# Mutations in a minibinder directed at a Chloroflexota macro domain

An arginine projected from a helix of the target, a macro domain-containing protein from Chloroflexota, offering both a positive charge and a long stem for packing. Beside it lay a glutamate and a largely nonpolar helical surface, which together faced a 64-residue minibinder. All structures and binding outcomes described here were predicted computationally rather than measured.

Target sequence: MTHVTNMPLDYLSGDPLLTQAHILAFGHNKKGRTETTPLATALLDRYPAALANYARQCRKGRIKSGMLWMWHDAQPILAALVVRDSAVGATRLRNIEAVAMTIARDYLAYDFKSIAIAPLGTTEEWLYIKPVLDHWLADIPIPIIVYENYLPGVAAETS

Starting binder: MLTIEVDGEEVEIINTIEWLDRNGRDLTTQTAIVEIDGELYFFSEKYDEKEKRFVKLSLIKIKR

The two are predicted to dock like this:
Amino acid sequence: MTHVTNMPLDYLSGDPLLTQAHILAFGHNKKGRTETTPLATALLDRYPAALANYARQCRKGRIKSGMLWMWHDAQPILAALVVRDSAVGATRLRNIEAVAMTIARDYLAYDFKSIAIAPLGTTEEWLYIKPVLDHWLADIPIPIIVYENYLPGVAAETS
Amino acid sequence: MLTIEVDGEEVEIINTIEWLDRNGRDLTTQTAIVEIDGELYFFSEKYDEKEKRFVKLSLIKIKR
Repeated sequence: MTHVTNMPLDYLSGDPLLTQAHILAFGHNKKGRTETTPLATALLDRYPAALANYARQCRKGRIKSGMLWMWHDAQPILAALVVRDSAVGATRLRNIEAVAMTIARDYLAYDFKSIAIAPLGTTEEWLYIKPVLDHWLADIPIPIIVYENYLPGVAAETS
Repeated sequence: MLTIEVDGEEVEIINTIEWLDRNGRDLTTQTAIVEIDGELYFFSEKYDEKEKRFVKLSLIKIKR
């Protein structure tokens, strides 16, 4: 049996808004309320139409915990990962697992060519989040770049 | 002390099992942070409709 070429997860620090990946994935909350982190503020400033539409879908009850919400009218294409239940709530590991499983299951159907994942939680939460992402995404044969820390304006560099 | 069965053994739950709220319920998935032999794990299991029982979805070691 031939080995599928494995593209291991690339963990790095930098500004995910500078990614050249096909998909930029970021964490958000089910209520669609504005989050106050520097990353959330930068995303709203750069992609106001996407976040306005997302919030409208939340008010219509169409956004569920643990889902991906895709917005194709941006470059890169955006994926909101519904990993928090509210703007002040902690990132939930069950939702991290759900979104990671969805990516692993559906990337071919979505035609994902590469994915940059913005930091999904706080530094303390990352200790728990990283192993879950590793578990589900390590064997996916597309490039997956995972930002551990948000460094505004800094181009991502690895290895 | 709360416990949950993992692979036939009762293990200590470190954090309460997470559930979706009543309005967005997915009561078919149970998750917990558990301790097994001094190590922390994220444990999840999902109800399997064909087998009529919860089956393990993941047991993921948390590195400190």

Initially, binder E18, T29 and T31 gathered around that arginine, target R94, while binder S44 and S58 hydrogen-bonded to target E97. The binder's I33, F42, L57, I60 and I62 covered the nonpolar surface. Each design carried mutations in the best binder then available, termed the parent.

## 1. E18M+L57Y+R64N

Binder E18 lay against target R92 and hydrogen-bonded to the R94 backbone. Binder L57 met target M101 and W136, while R64 had no stable partner. The mutations severely compromised predicted affinity, and the parent was kept. No reliable complex emerged, possibly because methionine could not replace the hydrogen bond or tyrosine fitted poorly.

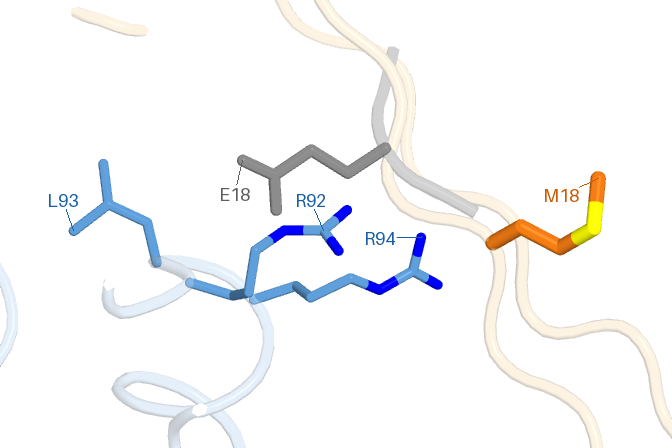
E18M overlaid on the parent's pose, with the old side chain in gray, the new one in orange, and target R92, L93 and R94 in blue. Only one of the repeated predictions is pictured each time, with dashes for its possible hydrogen bonds; some don't hold up in repeat predictions, and the text doesn't count them.

## 2. W19Q+L20Q+F42R+S44R

Binder F42 rested on target L93, E97 and V132, and S44 hydrogen-bonded to target E97. Binder W19 grazed target R94, while L20 made no lasting contact. With these mutations, the binder was predicted to grip far worse, and could not be placed reliably. Although arginine can pair with glutamate, burying charge beside nonpolar residues was probably costly.

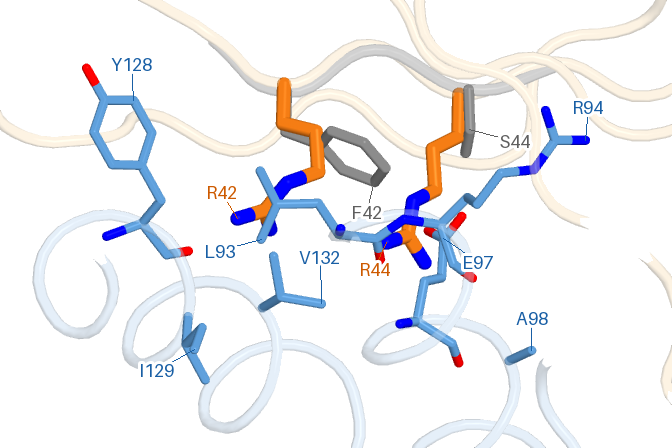
F42R+S44R overlaid on the parent's pose, near target L93, E97, Y128 and V132.

## 3. E18D+R22E

Binder E18 contacted target R92 and the R94 backbone, whereas binder R22 had no regular partner. In the model, E18D+R22E appeared to improve binding, and this design became the parent. D18 formed salt bridges with target R92 and R94, as did E22 with target K30. Binder L27 gained packing against target R94 as T29 lost its backbone hydrogen bond there, and binder L57 exchanged target W136 for E97. Charge complementarity with this basic patch plausibly helped, although neither mutation was tested alone.

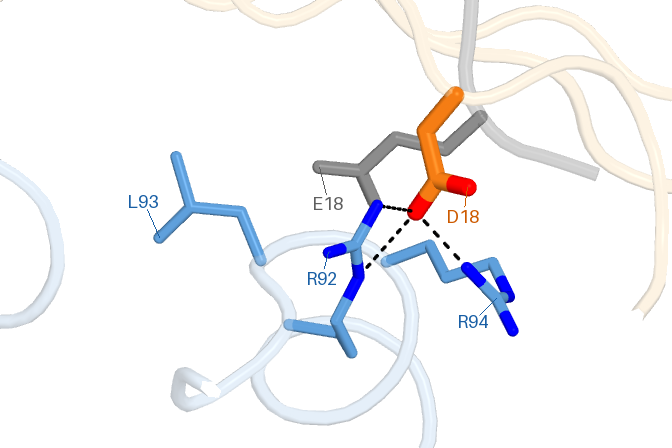
E18D beside target R92, L93 and R94.

## 4. L27M+F42L+S58Y+I62L

Binder L27 leaned on target R94, F42 on target L93, E97 and V132, and I62 on target Y128 and P131; S58 hydrogen-bonded to target E97. Applied together, the mutations yielded a far looser predicted binder with no dependable pose. Leucine may have underfilled the phenylalanine's site, and tyrosine may have crowded the serine's.

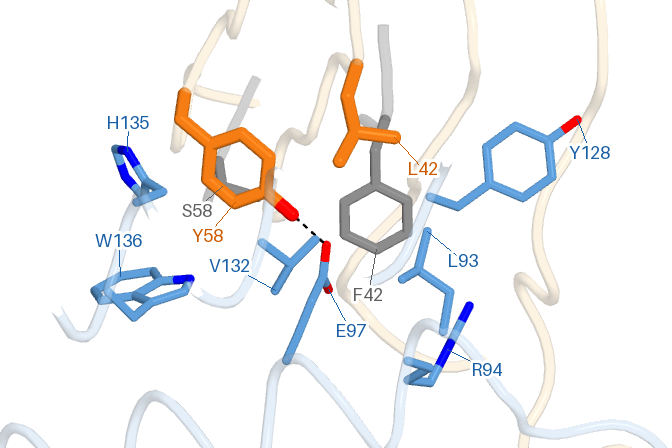
F42L+S58Y with target L93, E97, V132 and W136.

## 5. E22I+L57N+I62D

Binder E22 paired with target K30, L57 touched target E97 and M101, and I62 covered target Y128 and P131. The mutations sharply reduced computed affinity, leaving the binding geometry uncertain. Removing a salt bridge while making nonpolar contacts polar was a likely cause.

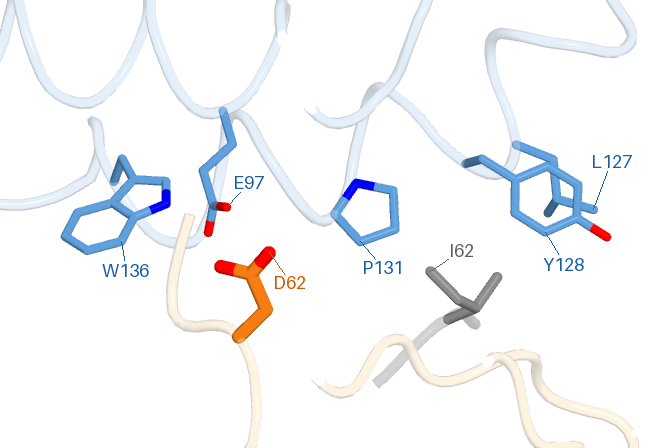
I62D overlaid on the parent's pose, near target L127, Y128 and P131.

## 6. E22R+F42Y+I60R

Binder E22 bridged to target K30, F42 sat against target L93, E97 and V132, and I60 against target P131, V132 and H135. With these mutations, the modelled grip was far worse, and no convincing complex formed. R22 may have repelled the target's lysines, while the added hydroxyl and the R60 charge probably suited the nonpolar surface poorly.

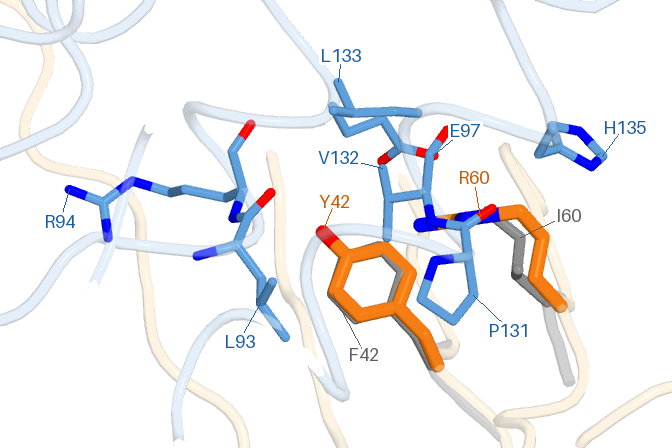
F42Y+I60R overlaid on the parent's pose, near target L93, E97, P131, V132 and H135.

## 7. T31S+L57E+S58T

Binder T31 packed against target R94, L57 against target E97 and M101, and S58 hydrogen-bonded to target E97. In the model, the mutations left the design far worse at binding, with its placement unresolved. Repulsion between binder E57 and target E97 was one plausible contributor.

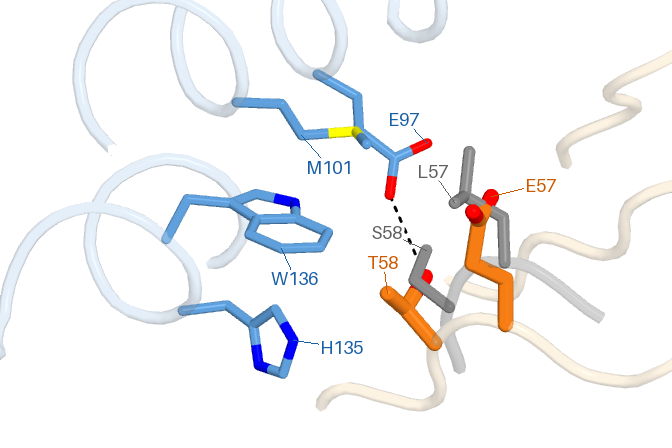
L57E+S58T with target E97, M101, H135 and W136.

## 8. L27F+K61E+K63Y

Binder L27 lay along target R94, while K61 and K63 only brushed target P131. These mutations yielded a much looser binder in the prediction, without a trustworthy pose. Phenylalanine might have crowded the target arginine, but the parent's contacts did not clearly explain so large a loss.

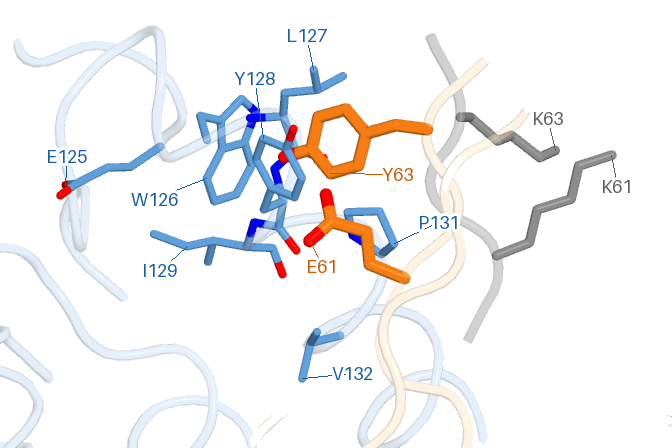
K61E+K63Y overlaid on the parent's pose, near target L127, Y128 and P131.

## 9. T3R+L20Y+E45Q

None of binder T3, L20 and E45 consistently touched the target. The mutations boosted predicted affinity and were carried forward. The new residues also made no sustained contact, and binder L27 lost its packing against target R94, so the contacts did not explain the gain.

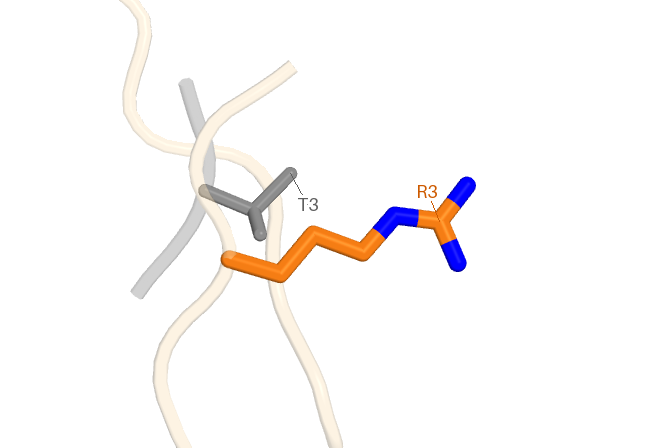
T3R, with no target residue near enough to be drawn.

## 10. I33T+L57F+S58A+R64Q

Binder I33 rested on target Y128 and L57 on target M101; S58 hydrogen-bonded to target E97, and R64 grazed target L127. With these mutations, the binder was expected to grip far worse, and its position was uncertain. Losing the serine hydroxyl and shrinking the nonpolar contact with target Y128 could both have contributed.

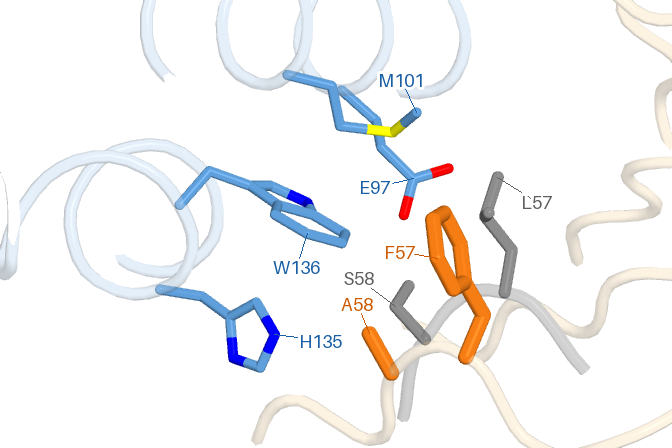
L57F+S58A with target E97, M101, H135 and W136.

## 11. I4V+N15Q+K63E

Binder I4 and N15 had no stable target partners, and K63 skimmed target L127 and P131. In the model, this combination appeared to make binding far worse. E63 still brushed target L127, and binder T29 gained packing against target R94. These modest shifts did not account for the decline.

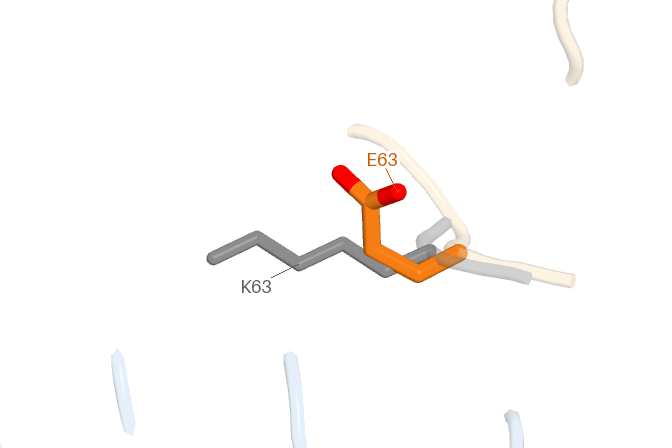
K63E, with no target residue within drawing range.

## 12. I4V+T31S+K63E

Binder T31 pressed against target R94, K63 lightly touched target L127 and P131, and I4 lacked a persistent contact. Applied to the parent, the mutations yielded a looser predicted binder. S31 only grazed target R94, E63 brushed target L127, and binder D18 lost its salt bridge to target R94. Reduced engagement of that arginine may have mattered in this combination.

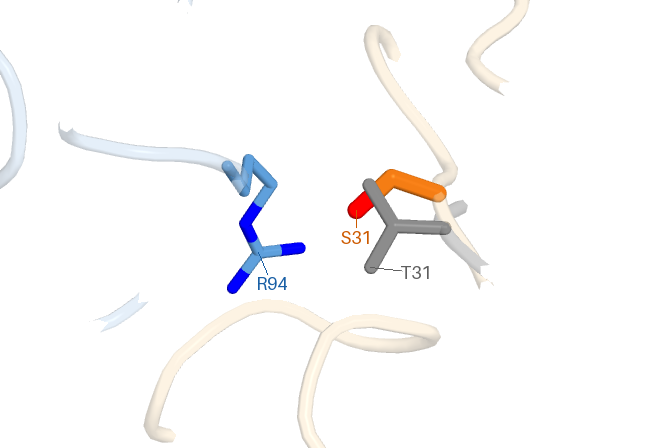
T31S beside target R94.

## 13. I14V+N15Q+T31S

Binder I14 and N15 occupied a loop without lasting target contacts, while T31 met target R94. The mutations greatly compromised computed affinity, and no reliable arrangement was found. The known contacts offered little explanation for such a response to conservative changes.

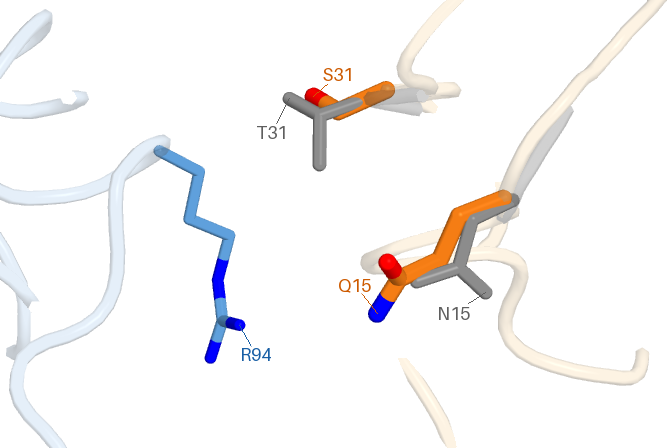
N15Q+T31S overlaid on the parent's pose, with target R94.

## 14. Y20E+T31S+E35K+Q45E

Of these binder residues, only T31 consistently contacted the target, at R94. With the mutations, the predicted grip was far worse. S31 scarcely reached that arginine, and the newly charged residues found no regular partners. Altered charge distribution within the binder was a possible cause, but the contacts did not establish one.

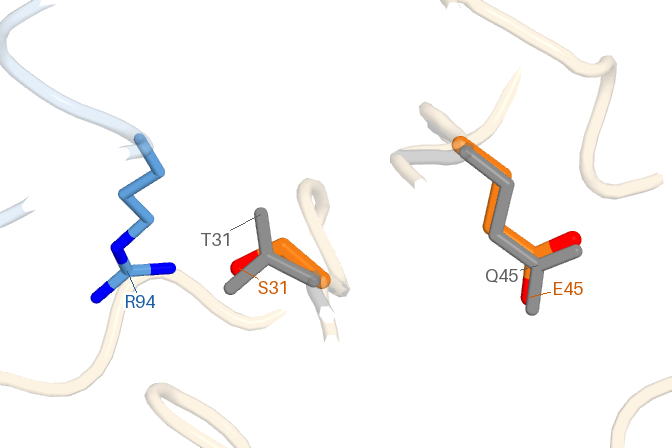
T31S+Q45E with target R94.

## 15. N15Q+I17P+T31S

Binder N15 had no stable partner, I17 brushed target R92 and L93, and T31 packed against target R94. In the model, the mutations left the design better at binding, and it became the parent. Q15 grazed target Y128, P17 made no lasting contact, and S31 lightly touched target R94, against which binder L27 packed again. Proline may have favorably restricted the loop preceding binder D18. N15Q+T31S had fared poorly alongside I14V, suggesting that the surrounding loop sequence mattered.

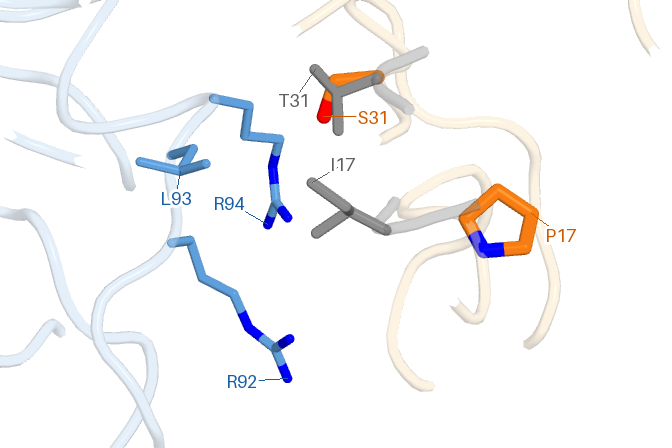
I17P+T31S with target R92, L93 and R94.

## 16. I33F+L57F

Binder I33 contacted target Y128, and L57 contacted target E97 and M101. I33F+L57F yielded a looser binder in the prediction. Those contacts persisted, while F33 also reached target L93 and F57 reached target W136. The rings may have gained their reach at the cost of strained packing, illustrating that additional contacts need not improve a design.

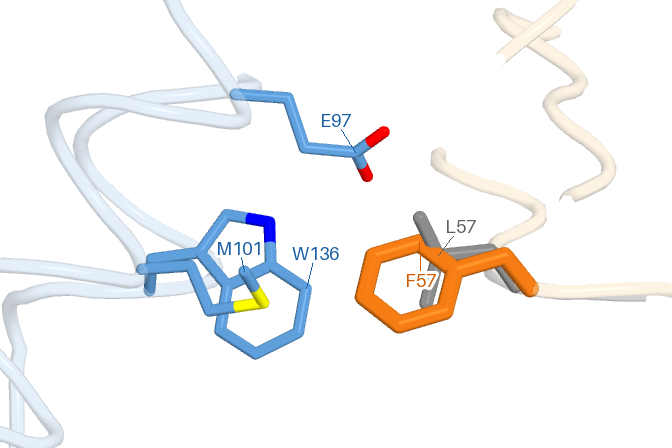
L57F with target E97, M101 and W136.

## 17. I60N+I62L

Binder I60 covered target P131, V132 and H135, while I62 met target Y128 and P131. The mutations severely weakened predicted affinity, leaving no dependable pose. A polar amide probably matched this nonpolar patch poorly, although the altered branching at binder position 62 could also have contributed.

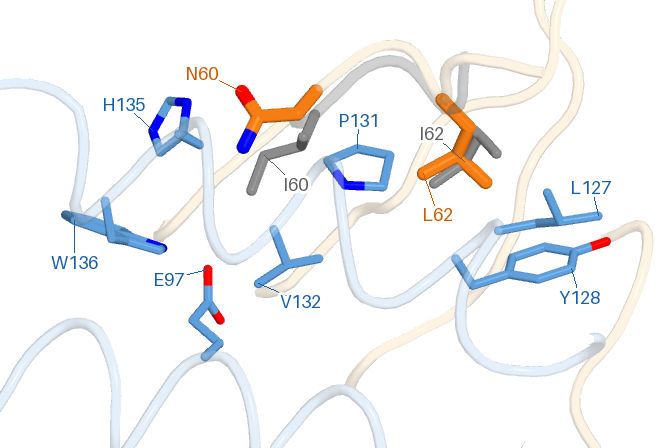
I60N+I62L overlaid on the parent's pose, near target Y128, P131, V132 and H135.

## 18. F42M+L57W+K61I+R64Y

Binder F42 lay against target L93, E97 and V132, and L57 against target E97 and M101. Binder K61 skimmed target P131, while R64 had no regular partner. With these mutations, the modelled grip was far worse and the orientation uncertain. All the replacements could make nonpolar contacts, suggesting that shape mattered as well as hydrophobicity.

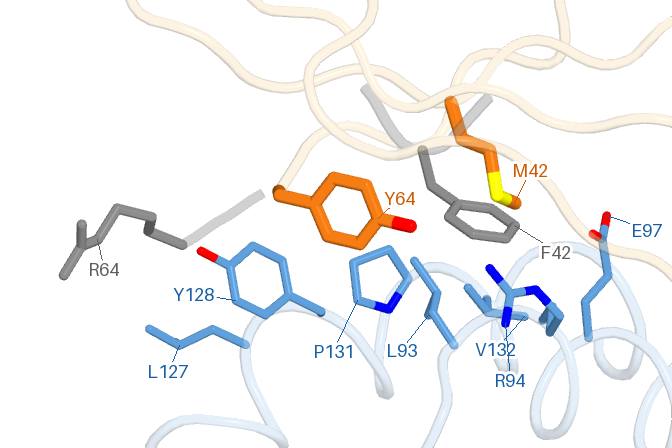
F42M+R64Y with target L93, E97, L127, Y128 and V132.

## 19. I4V+D26E+S31T+K63E

Binder S31 grazed target R94, K63 brushed target L127 and P131, and I4 and D26 lacked persistent contacts. In the model, the mutations appeared to improve binding, and they were retained. T31 again packed against target R94, and binder I62 gained target L127. E63 just reached that leucine, while V4 and E26 remained without stable partners. The restored methyl group plausibly helped, but I4V+K63E had fared poorly with either threonine or serine at position 31, so no single mutation could be credited.

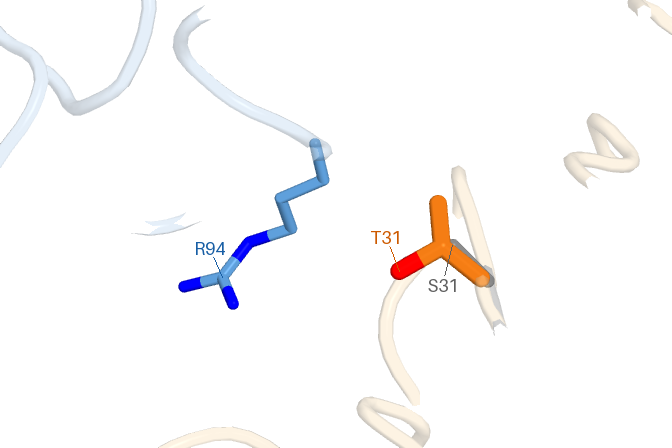
S31T beside target R94.

## The final design and what the target favored

Design 19 was the best overall, with predicted binding far better than that of the starting binder. It carried T3R+I4V+N15Q+I17P+E18D+L20Y+R22E+D26E+E45Q+K63E.

Final binder: MLRVEVDGEEVEIIQTPDWYDENGRELTTQTAIVEIDGELYFFSQKYDEKEKRFVKLSLIKIER

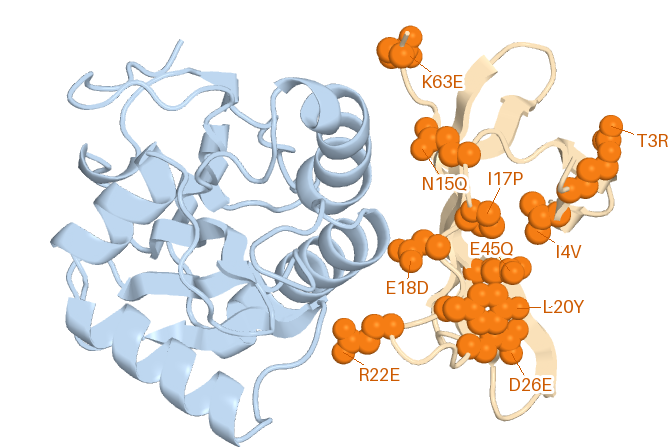
The final complex, with the target in pale blue, the binder in pale orange, and side chains differing from the start as orange spheres.

The predictions favored a closely fitted nonpolar face against the target helices. Binder F42 covered target L93, E97 and V132, flanked by aliphatic side chains: I33 on target Y128, L57 on target E97 and M101, I60 on target P131, V132 and H135, and I62 on target L127, Y128 and P131. Within this face, the small hydroxyl side chains of binder S44 and S58 hydrogen-bonded to target E97. Every design altering these positions fared worse, although none was altered alone.

At the target's basic patch, the predictions favored acidic loop residues. In the final complex, binder D18 formed a salt bridge with target R94, and E22 paired with target K31 in place of K30. Binder L27 and T31 also packed against target R94, although serine at position 31 was tolerated in one improved design. Binder Q15 added a hydrogen bond to target Y128.

The predictions disfavored combinations that introduced charged or polar groups into the nonpolar face, enlarged its aliphatic residues to aromatic rings, or replaced the serines beside target E97. Peripheral mutations accompanied both gains and large losses, so even conservative changes there were best judged in the context of the whole binder.